Interviewer: The target is oligoribonuclease: MPVAKHPIVWMDLEMSGLDPEVERILEIAVIVTDSDLEIIAEGPELVVHQPDELLAAMDGWNTDHHGASGLTERVRASTISEADAEEQVLAFVREHCEARTAPLAGNSIWQDRRFLGRYMPRLEGYLHYRIVDVSTVKELAYRWRPEVMEHVPRKRELHRALEDIKESIEELRYYRSALFGRP

The starting minibinder is: IDLSRLSRQGQSIYYFLLKKSQKPLLDDFIYELVDLVDSGGTFEEVIAFLKENGQDDPSIHEGFRIYYSR

Backbone model:
Amino acid sequence: MPVAKHPIVWMDLEMSGLDPEVERILEIAVIVTDSDLEIIAEGPELVVHQPDELLAAMDGWNTDHHGASGLTERVRASTISEADAEEQVLAFVREHCEARTAPLAGNSIWQDRRFLGRYMPRLEGYLHYRIVDVSTVKELAYRWRPEVMEHVPRKRELHRALEDIKESIEELRYYRSALFGRP
Amino acid sequence: IDLSRLSRQGQSIYYFLLKKSQKPLLDDFIYELVDLVDSGGTFEEVIAFLKENGQDDPSIHEGFRIYYSR
């Protein structure tokens, strides 16, 4: 496959909680776009196995949400470790991106990157150090062009990481048109 | 925001809001919301508080509906 000229690597992680010191990755999904936010390739969406002790220790919010979405059951049933998931995602990213060229993108993606740095360091280190954080653009829109925020595409409460990524891409496409004047 | 002021589930609520909210998340709003939930506030009280603070996105309401429906 030809390497994209200026690729952007989009990810979404589901975690057992907020603090990467004690919480773990439960699901990871990845999509590669070009600079124009056109999807070049949809990567894997992987559910990562975690021990019952970790799952039982989740706070009430995460217990209820991951239980309701069915993710907890899929985590229990999965045979994919964090290292296995890292290898699969990294293999996908290498097919489309040169080392240390593509920034990591998503909403509040700085938080996902903290987990990658701790639990998937080979994947994290393969990406460029910069991020494309859609939430940063949103923050500036609130401050500088609040009227634009009335028409931001609505977020669905889907529990699949690939769909969350596509929503983040659609959100940034909206900002490109509404804030940067580039359809 | 000072995460040490939030309970563990309060931190999870905060992260959920960071991903879902289409409006700025003021520190006082987060502290008051988490305190309301942690102190036993009802679903109706939480929804009213969300609306009062302009955070009435359906995905945010659904998140609290799931939490309160256990």
């Amino acid at each position: 496959m030809p390497v994209a000229k200026h690729p952007i690597v989009w990810m979404d992680l589901e975690m057992s909680g907020l603090d990467p010191e004690v919480e773990r990755i439960l699901e990871i999904a990845v999509i590669v776009t070009d600079s124009d936010l056109e999807i070049i390739a949809e990567g894997p969406e992987l559910v990562v196995h975690q021990p019952d002790e970790l799952l039982a220790a989740m706070d009430g919010w995460n217990t209820d949400h991951h239980g309701a979405s069915g993710l907890t059951e899929r985590v229990r049933a999965s045979t994919i470790s964090e290292a296995d998931a890292e290898e699969q995602v990294l293999a996908f990213v290498r097919e489309h991106c040169e080392a240390r060229t593509a920034p990591l993108a998503g909403n509040s993606i700085w938080q996902d990157r903290r987990f990658l740095g701790r639990y998937m360091p080979r994947l994290e280190g393969y990406l460029h150090y910069r991020i494309v954080d859609v939430s940063t653009v949103k923050e500036l829109a609130y401050r500088w062009r609040p009227e634009v925020m009335e028409h931001v595409p609505r977020k669905r409460e889907l529990h699949r990481a690939l769909e969350d990524i596509k929503e983040s891409i659609e959100e940034l496409r909206y900002y490109r048109s509404a804030l940067f004047g580039r359809p | 925001i000072d995460l040490s002021r939030l309970s563990r589930q309060g931190q999870s609520i905060y992260y959920f809001l960071l991903k879902k909210s289409q409006k700025p998340l003021l520190d006082d709003f987060i502290y008051e919301l988490v305190d309301l939930v942690d102190s036993g506030g009802t679903f109706e009280e939480v929804i009213a508080f969300l609306k009062e603070n302009g955070q009435d996105d359906p995905s945010i309401h659904e998140g609290f509906r799931i939490y309160y429906s256990r």

How does it sit?

Designer: Its first and fourth helices flank the target's W61, while the loop after the first helix reaches the target's Y142 and V152. These structures, and every change in binding, are computed, not measured. Edited residues are always the binder's, and the partners they touch are the target's.

Interviewer: S12 hydrogen-bonds to D59 and N62 and touches W61. Q22 meets V152 and the P153 backbone, and K23 meets Y142. Say we make S12N/Q22F/K23R: gain, loss or no real change?

Designer: A large predicted loss. No reliable pose emerges, so the cause is unclear, and the starting design remains the incumbent.

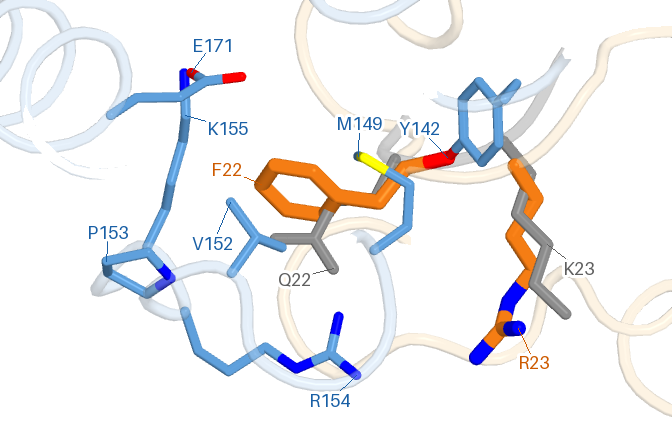
Q22F/K23R near the target's Y142, V152 and P153, with old side chains gray, new ones orange and target residues blue. The close-ups each come from a single predicted structure, whose polar contacts are dashed; the text counts only contacts that most of the models share.

Interviewer: F16 rests on W61, and K19 forms a salt bridge with D12. Is F16R/K19S bad news?

Designer: Yes, predicted binding suffers. Arginine still meets W61, but serine only grazes K138 and K155. Losing the charge pair may be the cost.

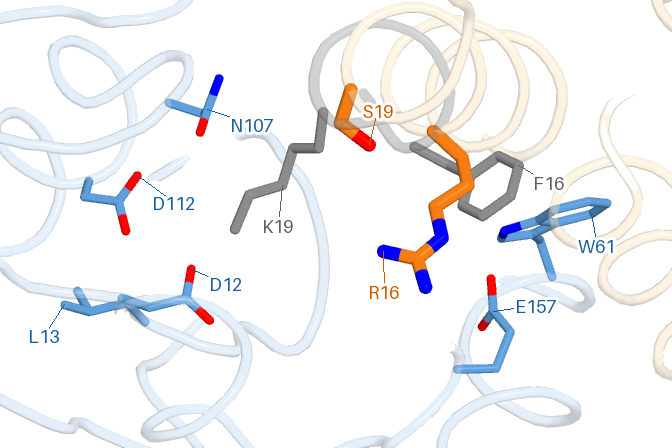
F16R/K19S with the target's D12, W61 and D112.

Interviewer: R8 pairs with E23 and contacts A57 through D59, and I13 touches W61. Y15 lies against M15, L18 and Q111 and hydrogen-bonds to D112. Does R8H/I13Y/Y15R preserve binding?

Designer: No, it's sharply reduced in the prediction. Without a dependable pose, no single edit can be blamed.

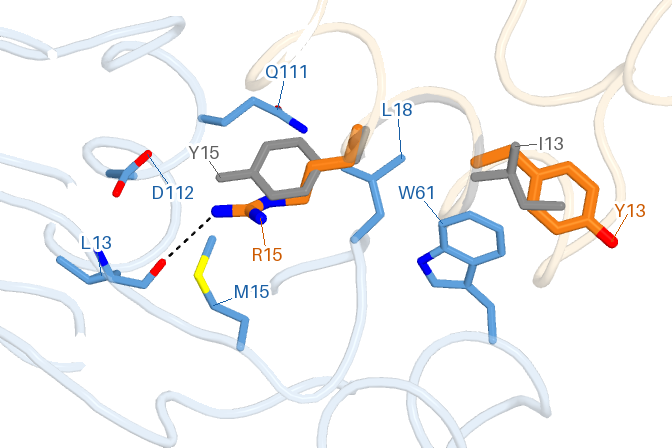
I13Y/Y15R with the target's L18, W61 and D112.

Interviewer: Back to Q22, beside V152 and P153. Would Q22H make a stronger or weaker candidate?

Designer: Stronger, by prediction, and it becomes the incumbent. Histidine lies against V152 and R154, where a flat, polar ring plausibly fits better than a flexible amide. The binder's K19 also gains a hydrogen bond to the N107 backbone, and its K20 reaches K155.

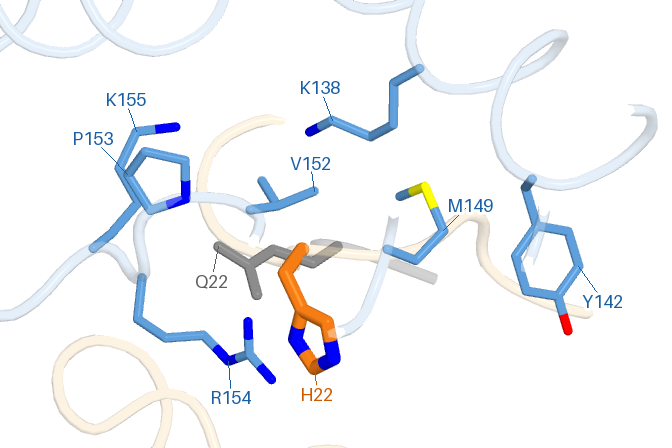
Q22H with the target's V152, P153 and R154.

Interviewer: Y15 has that D112 hydrogen bond, and Y67 covers G60 and W61. Y15F/Y67L: good idea or bad?

Designer: Bad, as modelled binding drops. Phenylalanine loses D112 and M15, and leucine loses G60. The missing hydroxyl or the smaller surface could be responsible.

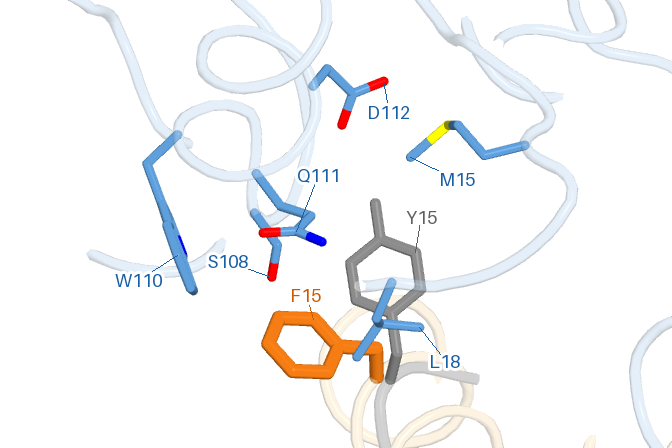
Y15F with the target's M15, L18, Q111 and D112.

Interviewer: Q11 touches L18, while K20 touches K155 and pairs with D164. Say we try Q11R/K20I: gain or loss?

Designer: A predicted loss. Arginine keeps L18, but isoleucine cannot form the salt bridge, and the binder's K19 loses its own with D112. This acidic patch probably wants positive partners.

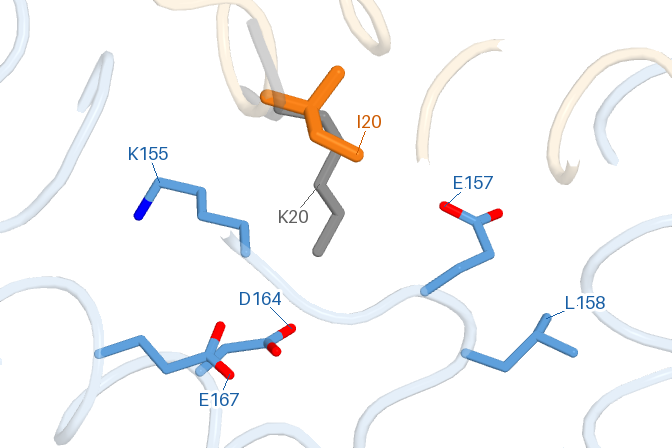
K20I with the target's K155, E157 and D164.

Interviewer: Y15 still reaches Q111 and D112, F16 touches W61 and L158, and E62 touches L158. Is Y15L/F16Y/E62L bad news?

Designer: Yes, computed binding falls. L15 keeps only M15 and L18, while Y16 and L62 both leave L158. A purely greasy residue at 15 may neglect that site's polar side.

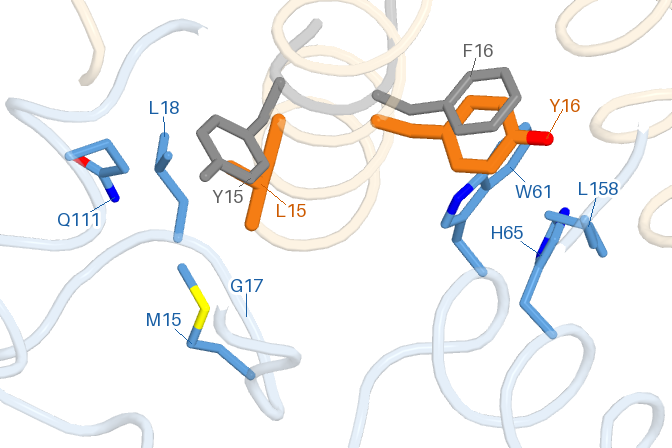
Y15L/F16Y with the target's L18, W61, Q111 and L158.

Interviewer: Q9 leans on D59, and Q11 on L18. Is binding preserved with Q9G/Q11N?

Designer: No, it's predicted to fall steeply. Asparagine retains L18, but glycine hardly reaches D59, and the binder's R8 loses that contact too. Glycine's flexibility may loosen the helix.

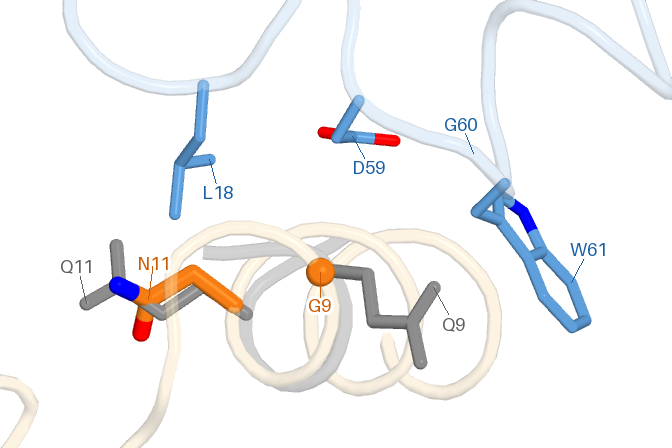
Q9G/Q11N with the target's L18, D59 and G60.

Interviewer: Y15 spans L18, Q111 and D112, whereas D57 only brushes R154 and K155. Is Y15R/D57A stronger or weaker?

Designer: Weaker, the prediction suggests. Arginine touches M15 and L18 without pairing with D112, and alanine has no steady partner. A nearby opposite charge doesn't guarantee a salt bridge.

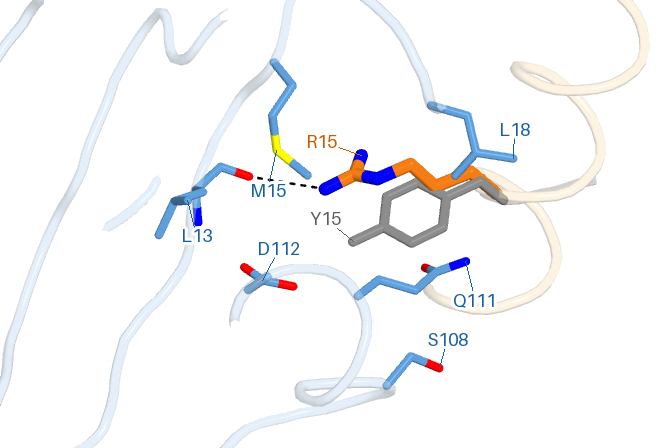
Y15R with the target's M15, L18 and D112.

Interviewer: R8 holds E23 and A57 through D59, K19 engages D12, D112 and N107, and P58 touches R156. Is R8K/K19R/P58W a good idea?

Designer: No, expected binding drops heavily. K8 keeps only E23 and R19 only D12, though tryptophan meets R156 and E157. The charges are unchanged, so side-chain shape may matter too.

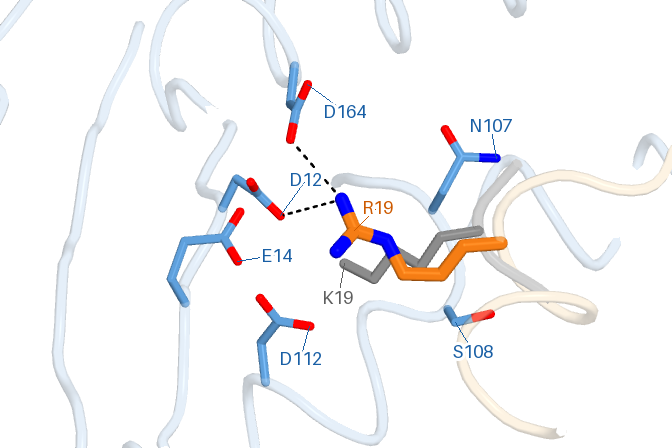
K19R with the target's D12, N107 and D112.

Interviewer: Y14 has no steady partner, and F16 touches W61 and L158. Say we make Y14W/F16H: gain or loss?

Designer: A predicted gain, giving a new incumbent. Tryptophan reaches the target's L18 as the binder's Q11 leaves it, histidine keeps W61, and the binder's own L18 meets S108. The larger ring may cover the target's leucine better, though either edit could be responsible.

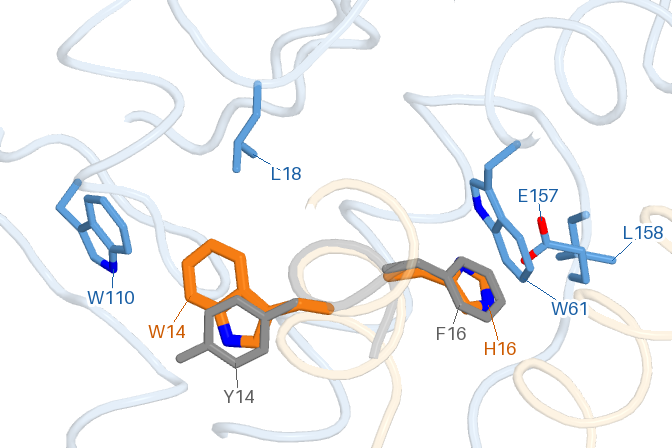
Y14W/F16H with the target's L18, W61 and L158.

Interviewer: P58 now skims R154 and K155, E62 touches E157, and I66 rests on D64 and H65. Is P58S/E62Q/I66V bad news?

Designer: Yes, modelled binding suffers. Serine hydrogen-bonds to E157 and glutamine stays beside it, but the shorter valine loses D64. The binder's K20 also loses D164, and those losses may outweigh the new bond.

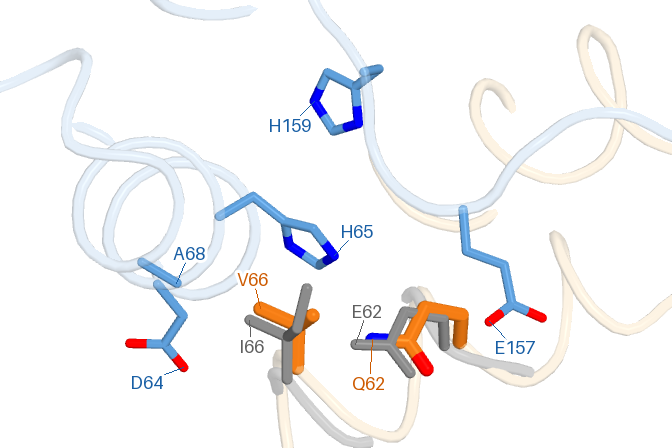
E62Q/I66V with the target's D64, H65 and E157.

Interviewer: S4, in the opening loop, makes no lasting contact. Does S4E preserve binding?

Designer: No, predicted binding is reduced. Glutamate finds no partner either, yet the binder's K20 loses K155 and D164. Local contacts don't explain this one.

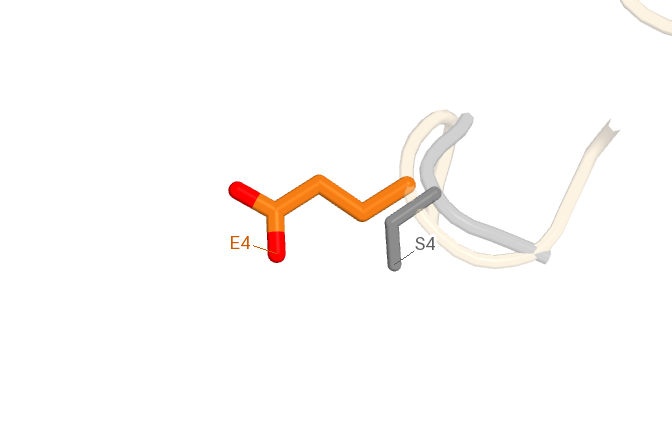
S4E, with no target residue close enough to draw.

Interviewer: Y15 hydrogen-bonds to D112, E62 touches E157, and Y67 covers G60 and W61. Is Y15F/E62S/Y67F stronger or weaker?

Designer: Much weaker, as computed. Both rings keep their packing and serine still meets E157, but the D112 bond goes, as does the binder's K20 bridge to D164. The hydroxyls may matter, though neither is removed alone.

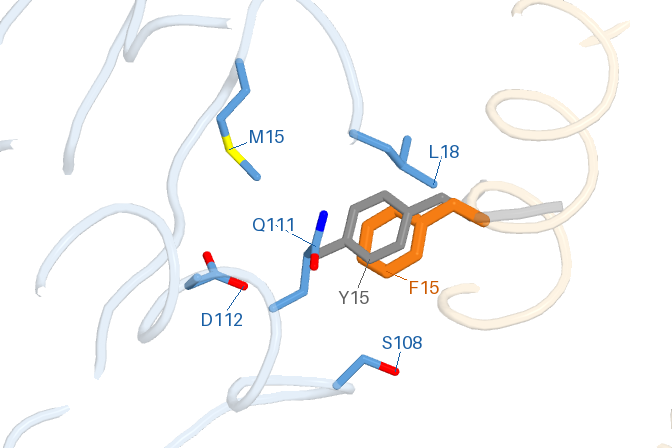
Y15F with the target's L18, S108, Q111 and D112.

Interviewer: Q9 touches D59, while L26 and V34 have no steady partners. Q9D/L26R/V34A: good idea or bad?

Designer: Good, predicted affinity rises, and this becomes the incumbent. Aspartate hydrogen-bonds to the G60 backbone, perhaps offsetting its proximity to the negative D59. The binder's K20 gains a bond to the E157 backbone, and its S59 meets L158. R26 and A34 remain out of contact but could help indirectly.

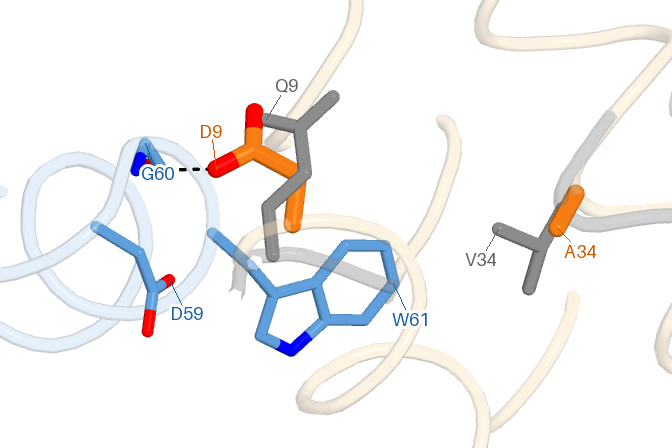
Q9D/V34A, with the target's D59, G60 and W61.

Interviewer: Y15 now touches L18 and Q111, K20 engages K155, E157 and D164, and E62 meets L158. Say we try Y15M/K20R/E62L: gain or loss?

Designer: A predicted loss. Methionine keeps both partners and leucine adds E157, but arginine trades lysine's contacts for L158. Position 20 may need lysine's shape as well as its charge.

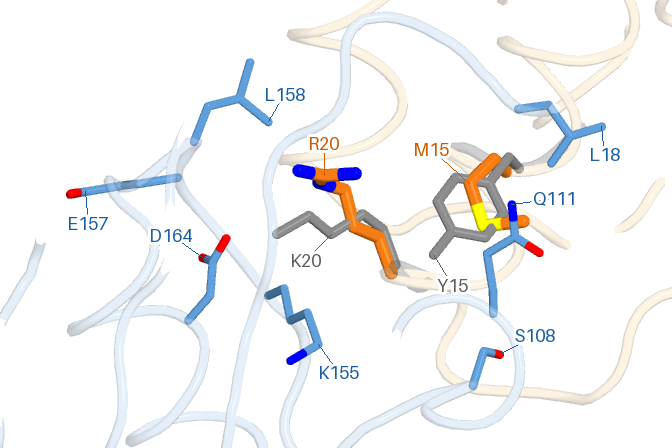
Y15M/K20R with the target's L18, Q111, L158 and D164.

Interviewer: P58 rests on R154, and Y67 on G60 and W61. Is P58K/Y67I bad news?

Designer: Yes, computed binding suffers badly. Lysine only grazes E157, isoleucine swaps G60 for D64, and the binder's H22 and K20 lose bonds to R154 and D164. The fourth helix may be seated less well.

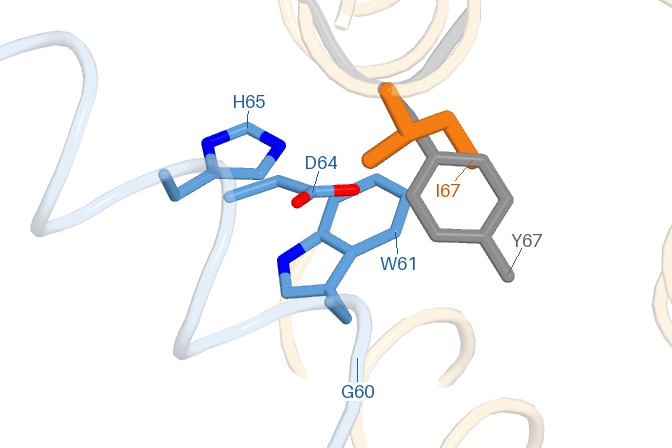
Y67I with the target's G60, W61 and D64.

Interviewer: Which design comes out best overall?

Designer: The one carrying Q9D/Y14W/F16H/Q22H/L26R/V34A, predicted to bind far better than the start, with a confidently modelled interface: IDLSRLSRDGQSIWYHLLKKSHKPLRDDFIYELADLVDSGGTFEEVIAFLKENGQDDPSIHEGFRIYYSR

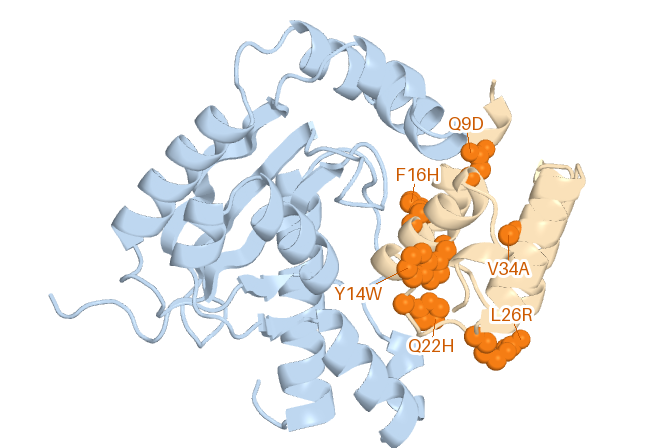
The final complex, with the target pale blue, the binder pale orange and the changed side chains as orange spheres.

Interviewer: So what does this target want?

Designer: The predictions favor surrounding the target's W61 with the binder's I13, H16, F64 and Y67, with a small polar S12 bonding to D59 and N62. They favor large aromatics, W14 and Y15, against the target's L18. For the acidic sites, they favor arginine at 8 facing E23, lysine at 19 facing D12 and D112, and lysine at 20 facing D164. Histidine at 22, against V152 and R154, is the only gain traced to a single edit. Aspartate at 9 appears to suit the G60 backbone.

They argue against replacing either interface tyrosine or P58, putting glycine at 9, and removing or interchanging those positive side chains, although all that evidence comes from combined edits. Glutamate at 4 is disfavored on its own, so even a position away from the target isn't necessarily free to change.